Researcher: The nanobody covers a helical face and a neighbouring loop of an AlpA family phage regulatory protein from Burkholderiaceae.

The target is: MLNAKKLGLEVFLRESQLLGERFVPFTKATLWRKVRDKSFPQPVKLSAGVTAWKLSDVQEWQRAQLAAAGAQ

The starting binder is: QVQLVESGGGLVQAGGSLRLSCAASGRTSGIVGMGWFRQAPGKERDIVAAILWNGGSTYYADSVKGRFTISRDNAKNTVYLQMNSLKPEDTAVYYCNALRWSGGGLEPTNSWGQGTQVTVSS

The two are predicted to dock like this:
């Protein structure tokens, strides 16, 4: 699965991966507030009860944070 | 706290290549990525490139896109900067730094290494 992007496949991250593996600095409450106010990518529903984020969308958000770090 | 050691600089002719290395040690907990910065005489230190561990996202300043490539060793807290097609304008002291989440954003640490000099002659 880690090579899926080379094959044109998308990788998805569950909330627990997104928060627990430090892709973002958020608490759960902060994550969902940012989803609601659209300052963080919208998740997708993979199946009933399964919500995840496209890794490519998370990476785009991360790149913006990296650019901001350089401006300081 | 965190210690940063840059290496690989030198004198090179325009059009040439160099590969810089950066090792972080000491207090490395909470590091989520690393960046390369450069400072020419009389100028401020500017970001050149950065990479995050999780997600693998990279950033490049417009002036170096397509010429420089940041990468990491599978061993944590080590990064490289491959610099190709070097120009005299790339002459600077190059620094690396670790990145942490701080205040909802990414920030370099307050600790800087000695840097490594890159000089590109025409």
């Amino acid at each position: 699965m880690l090579n899926a992007k080379k094959l044109g496949l998308e990788v998805f991250l569950r909330e627990s991966q997104l928060l627990g593996e430090r892709f973002v600095p958020f608490t759960k409450a902060t994550l969902w507030r940012k989803v609601r106010d659209k300052s963080f990518p919208q998740p997708v529903k993979l199946s009933a009860g399964v919500t995840a984020w496209k890794l490519s969308d998370v990476q785009e958000w991360q790149r913006a944070q990296l650019a901001a770090a350089g401006a300081q | 706290q965190v210690q940063l050691v840059e290496s690989g600089g030198g004198l090179v002719q325009a059009g040439g290549s160099l590969r810089l290395s950066c090792a972080a040690s000491g207090r490395t907990s909470g590091i989520v990525g690393m960046g390369w910065f450069r400072q020419a005489p009389g100028k401020e230190r500017d970001i050149v490139a950065a990479i995050l561990w999780n997600g693998g996202s990279t950033y490049y300043a417009d002036s170096v896109k397509g010429r420089f490539t940041i990468s990491r060793d599978n061993a944590k807290n080590t990064v490289y900067l491959q610099m190709n097609s070097l120009k005299p304008e790339d002459t600077a002291v190059y620094y690396c730094n670790a990145l942490r989440w701080s205040g909802g954003g990414l920030e370099p640490t307050n600790s800087w290494g000695q840097g490594t000099q890159v000089t590109v002659s025409s």

With each chain numbered sequentially, rather than by an antibody scheme, how do they meet?

Modeller: The binder's CDR2 spans the target's E21 to F23 stretch and its helix from Q59 to A67, while CDR3 meets both that helix and the loop around P25. All structures and binding outcomes here are computed, not measured.

Researcher: What does N54->V in CDR2 do?

Modeller: It is predicted to impair binding. N54 hydrogen-bonds to the target's E21 backbone, rests against F23 and bonds to Q62 through its own backbone. Valine cannot make the E21 bond, which may matter in this background, but the variant has no reliable placement.

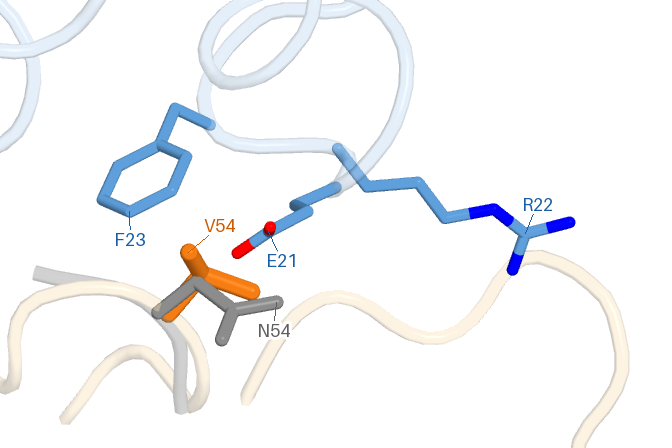
N54->V is overlaid on the earlier pose near target E21, R22 and F23, with the old side chain gray, the new orange and target residues blue. Here and below, any dashes link polar atoms that lie close in one sampled model; the discussion ignores those that don't recur across predictions.

Researcher: And S57->V + W101->R, in CDR2 and CDR3?

Modeller: The pair is predicted to diminish binding sharply. S57 hydrogen-bonds to target Q62 and the Q59 backbone, while W101 lies against target V24, P25, W61 and Q65. The new pose is uncertain, and losing either the hydroxyl or the aromatic ring could be responsible.

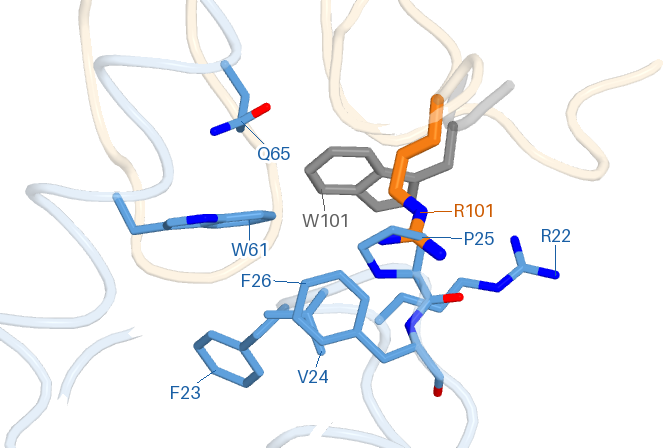
W101->R is overlaid on the earlier pose near target V24, P25, W61 and Q65.

Researcher: What about G30->L + I31->G in CDR1?

Modeller: This variant is predicted to impair binding. Both original residues only graze target R22, so contacts explain little, and the new arrangement is unclear. Moving a flexible glycine may alter the loop's shape.

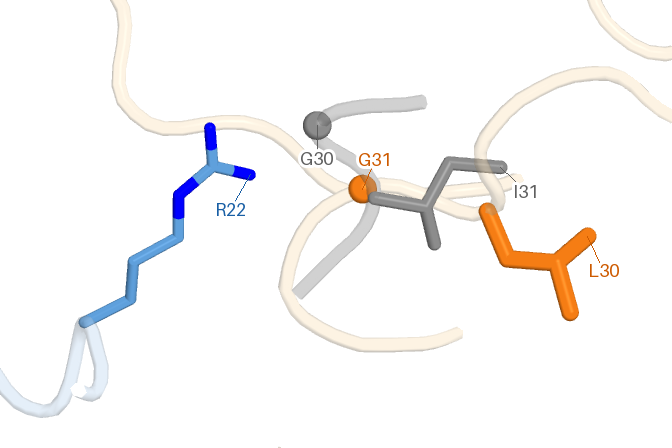
G30->L + I31->G is overlaid on the earlier pose beside target R22.

Researcher: How does S57->T + W101->F fare?

Modeller: Predicted binding is about unchanged, so the starting design remains the incumbent. T57 keeps a hydroxyl and the bond to target Q62, though it touches Q59 without bonding. The smaller F101 ring retains target V24 and P25 but loses W61 and Q65. Elsewhere, binder A50 gains target L66, and N54 loses its bond to Q62.

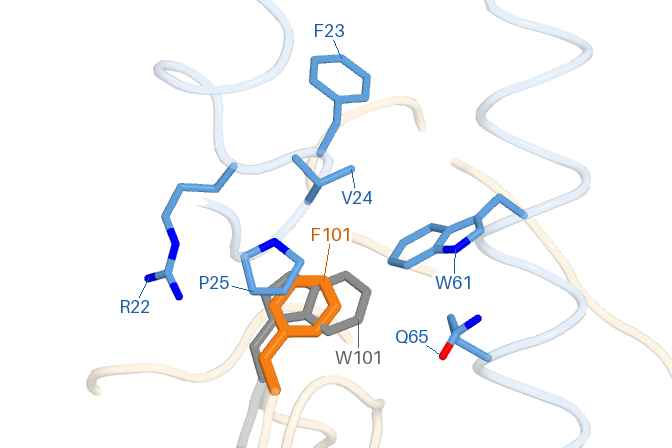
W101->F is shown with target V24, P25, W61 and Q65.

Researcher: What comes of L99->Y + P108->A in CDR3?

Modeller: It is predicted to improve binding and becomes the incumbent. L99 merely brushes target L66, whereas the larger tyrosine settles against A69. A108 skims target Q72, where proline has no lasting contact, and binder V32 loses target R22. Better coverage of the helix is a plausible cause, though neither substitution is isolated.

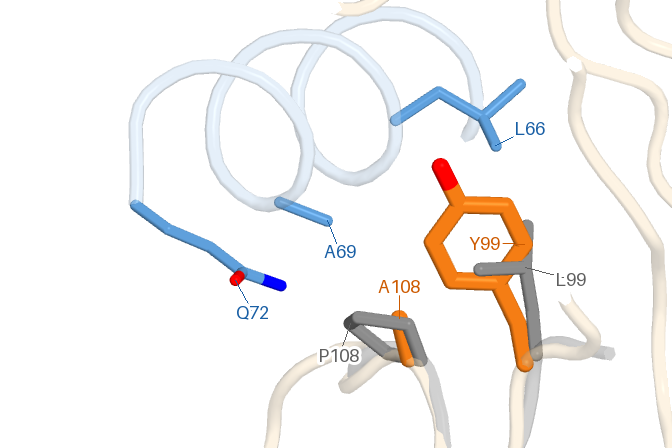
L99->Y + P108->A is shown with target L66, A69 and Q72.

Researcher: And S57->V + W101->F on that background?

Modeller: This is predicted to impair binding severely, leaving no dependable pose. Valine resembles threonine in shape but has no hydroxyl to offer target Q59 or Q62. Since F101 is tolerated alongside T57, the missing hydroxyl is the likelier cause, although the backgrounds differ.

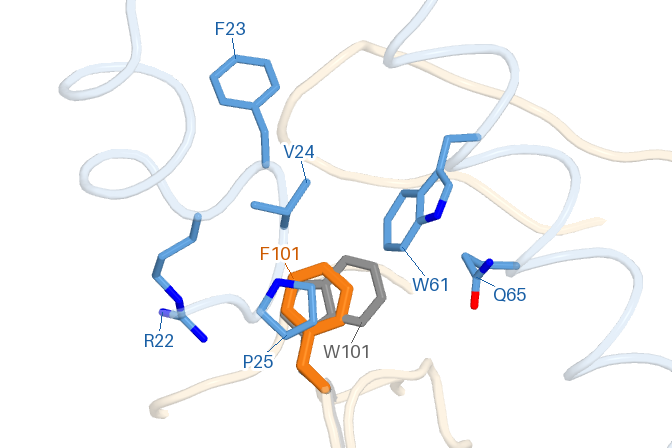
W101->F appears beside target P25, W61 and Q65.

Researcher: What does Y99->M + L106->R in CDR3 do?

Modeller: It is predicted to diminish binding greatly. It removes the ring against target A69 and the leucine against Q65 and L66. Charged arginine may suit this largely nonpolar patch poorly, but the new contacts are uncertain and methionine could contribute too.

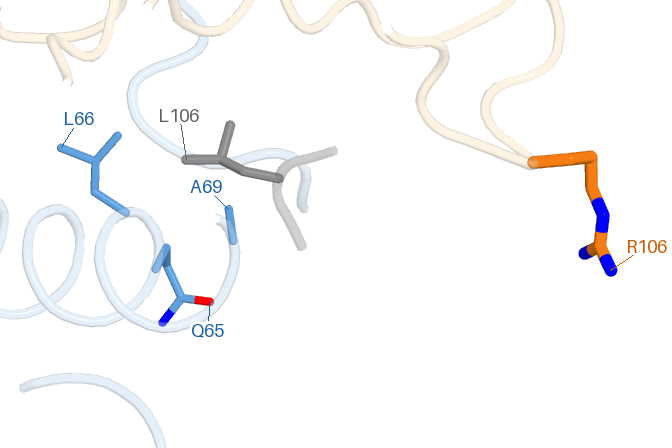
L106->R is overlaid on the earlier pose near target Q65, L66 and A69.

Researcher: How about N54->V on the current incumbent?

Modeller: Here it is predicted to boost binding, and it is carried forward. Valine gives up the bond to target E21 but nestles against R22 and F23, keeping its backbone bond to Q62. Binder W101 loses target V24. Since the same substitution is unfavorable in the starting design, Y99 and A108 may steady the complex enough for nonpolar contact to replace a hydrogen bond.

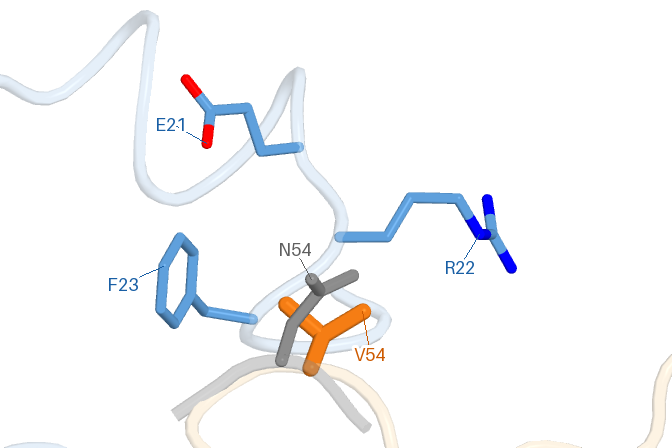
N54->V is shown with target E21, R22 and F23.

Researcher: And L106->S alone?

Modeller: That is predicted to impair binding heavily, with no trustworthy placement. Small, polar serine probably cannot cover target Q65 and L66 as leucine does. A need for nonpolar bulk here would also fit the arginine variant.

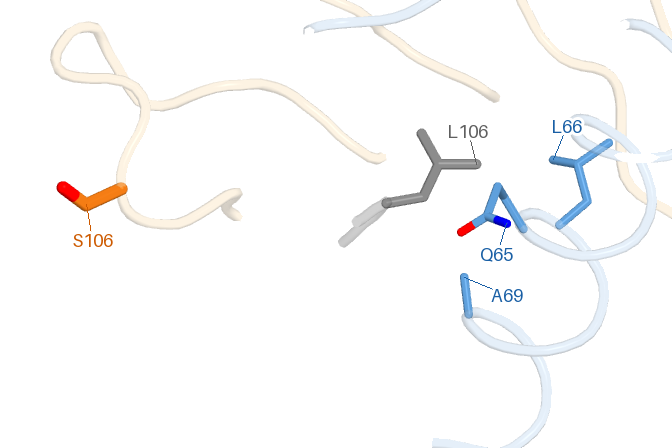
L106->S is overlaid on the earlier pose near target Q65, L66 and A69.

Researcher: What about L52->K + Y99->H, in CDR2 and CDR3?

Modeller: Together they are predicted to diminish binding steeply. In the incumbent, L52 touches target Q62 and L66, and Y99 touches L66 and A69. More polar neighbours may be unwelcome around L66, but the pose is unresolved and the two effects cannot be separated.

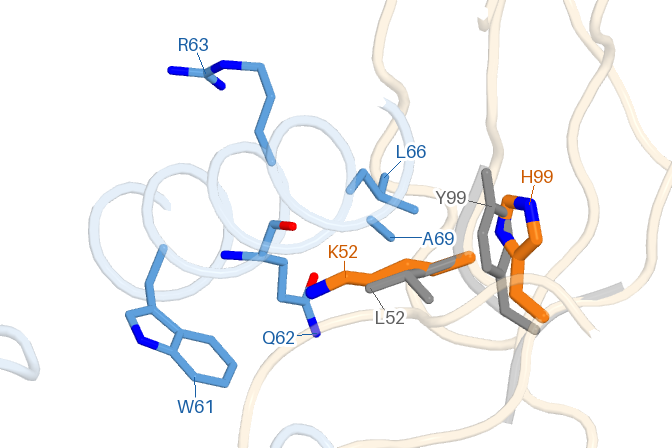
L52->K + Y99->H is overlaid on the earlier pose near target Q62, L66 and A69.

Researcher: How does G55->Y in CDR2 fare?

Modeller: It is predicted to impair binding severely. The G55 backbone hydrogen-bonds to target Q59. Tyrosine's contacts are uncertain, but it may crowd that close approach or resist a backbone shape that glycine adopts easily.

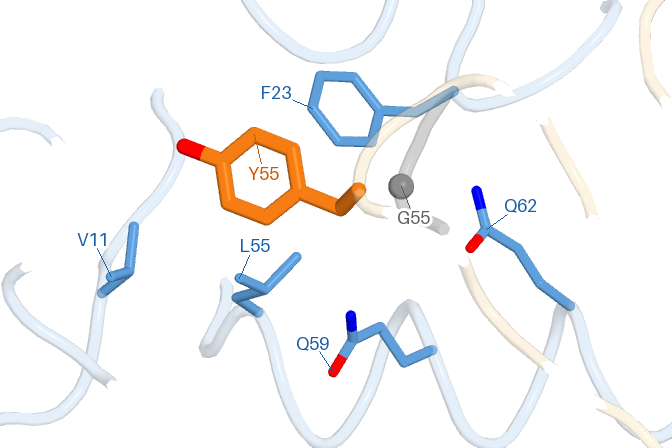
G55->Y is shown with target F23, Q59 and Q62.

Researcher: And G55->H + W101->L?

Modeller: This variant is predicted to diminish binding greatly and cannot be placed reliably. It again adds bulk beside target Q59, while removing the ring against P25, W61 and Q65. Losing glycine might suffice, so leucine's own effect is unknown.

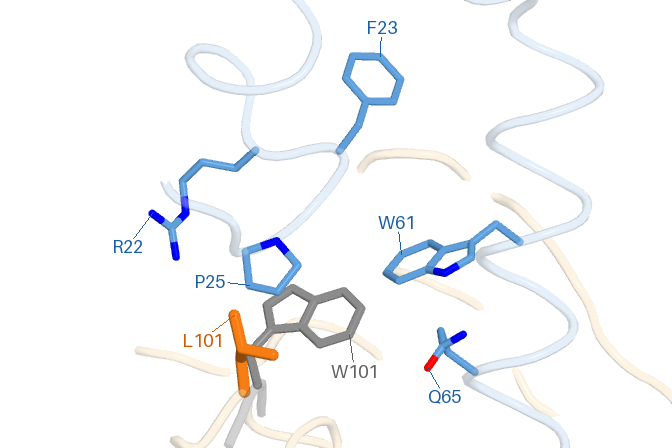
W101->L is overlaid on the earlier pose near target P25, W61 and Q65.

Researcher: What does G56->Q + T58->Y in CDR2 do?

Modeller: Predicted binding holds about level, and the incumbent stays. Glycine only grazes target Q62, whereas Q56 reaches target L2. Position 58 stays marginal near target R63, and W101 loses Q65. These two positions appear to have room for larger side chains.

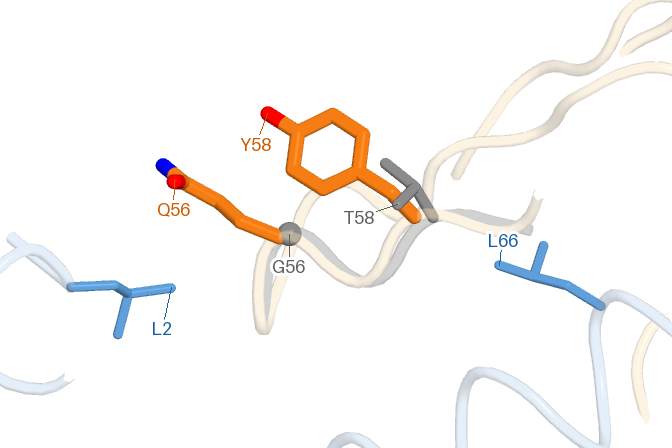
G56->Q + T58->Y is shown with target L2 and L66.

Researcher: And L52->Y + Y59->V, also in CDR2?

Modeller: The pair is predicted to boost binding and becomes the incumbent. Y52 keeps leucine's contacts with target Q62 and L66, adds F23 and W61, and hydrogen-bonds to the F23 backbone. V59 retains target R63 and L66 but loses A67, while W101 trades target Q65 for F26. Tyrosine bridging loop and helix may explain the gain, though no variant isolates it.

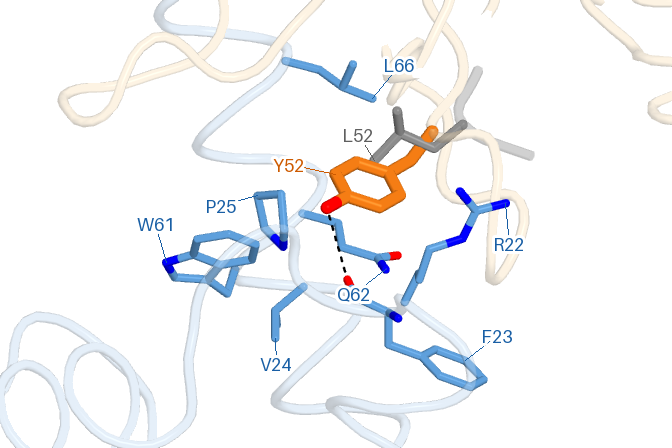
L52->Y is shown with target F23, W61, Q62 and L66.

Researcher: What about V59->N?

Modeller: Binding is predicted to stay much the same, so valine remains. Asparagine hydrogen-bonds to target R63 and touches A67, but gives up L66. Binder S57 gains contact with R63, while Y99 loses L66. The gains and losses seem to cancel.

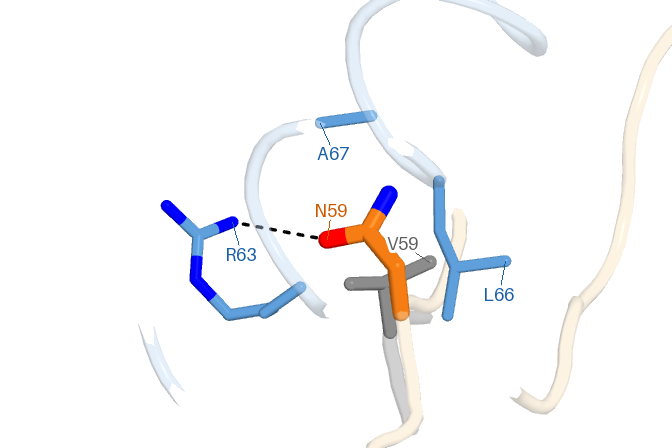
V59->N is shown with target R63, L66 and A67.

Researcher: How does S57->R fare?

Modeller: It is predicted to impair binding drastically, with no clear pose. Long, charged arginine probably cannot fit where serine bonds to target Q59 and Q62, and nearby R63 may repel it.

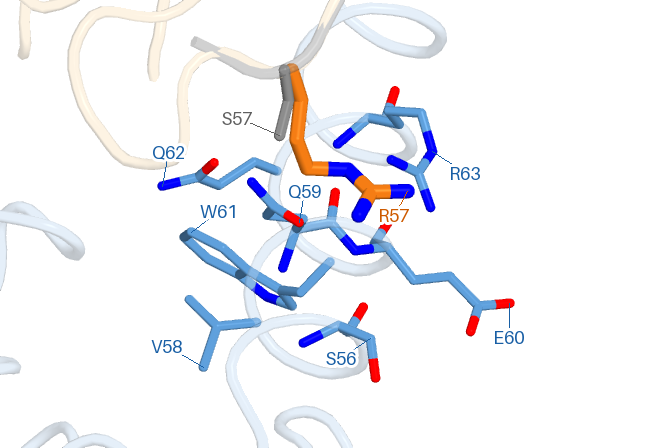
S57->R is overlaid on the earlier pose near target Q59, Q62 and R63.

Researcher: Which design is best overall?

Modeller: The one carrying L52->Y + N54->V + Y59->V + L99->Y + P108->A, which together are predicted to improve binding greatly over the start, with a confidently modelled interface.

Its sequence is: QVQLVESGGGLVQAGGSLRLSCAASGRTSGIVGMGWFRQAPGKERDIVAAIYWVGGSTVYADSVKGRFTISRDNAKNTVYLQMNSLKPEDTAVYYCNAYRWSGGGLEATNSWGQGTQVTVSS

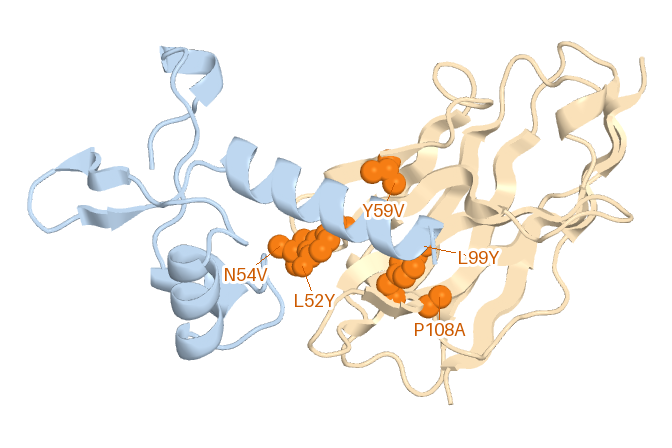
The final complex shows the target in pale blue, the binder in pale orange and side chains that differ from the start as orange spheres.

Researcher: What does this target want from a binder?

Modeller: The predictions favor nonpolar and aromatic cover around target L66, supplied by binder A50, Y52, Y99 and L106. They also favor rings that span the target's loop and helix: Y52, which bonds to the F23 backbone, and W101 against P25, F26, K34 and W61. Near target Q59 and Q62, they favor glycine at binder position 55 and a small hydroxyl side chain at 57. Valine at 54 is favored only once Y99 and A108 are present, while 56, 58 and 59 appear more permissive. They argue against bulk at 55, valine or arginine at 57 and polar replacements for L106, and, less certainly because the substitutions come paired, against positive charge at 52 or loss of the ring at 101.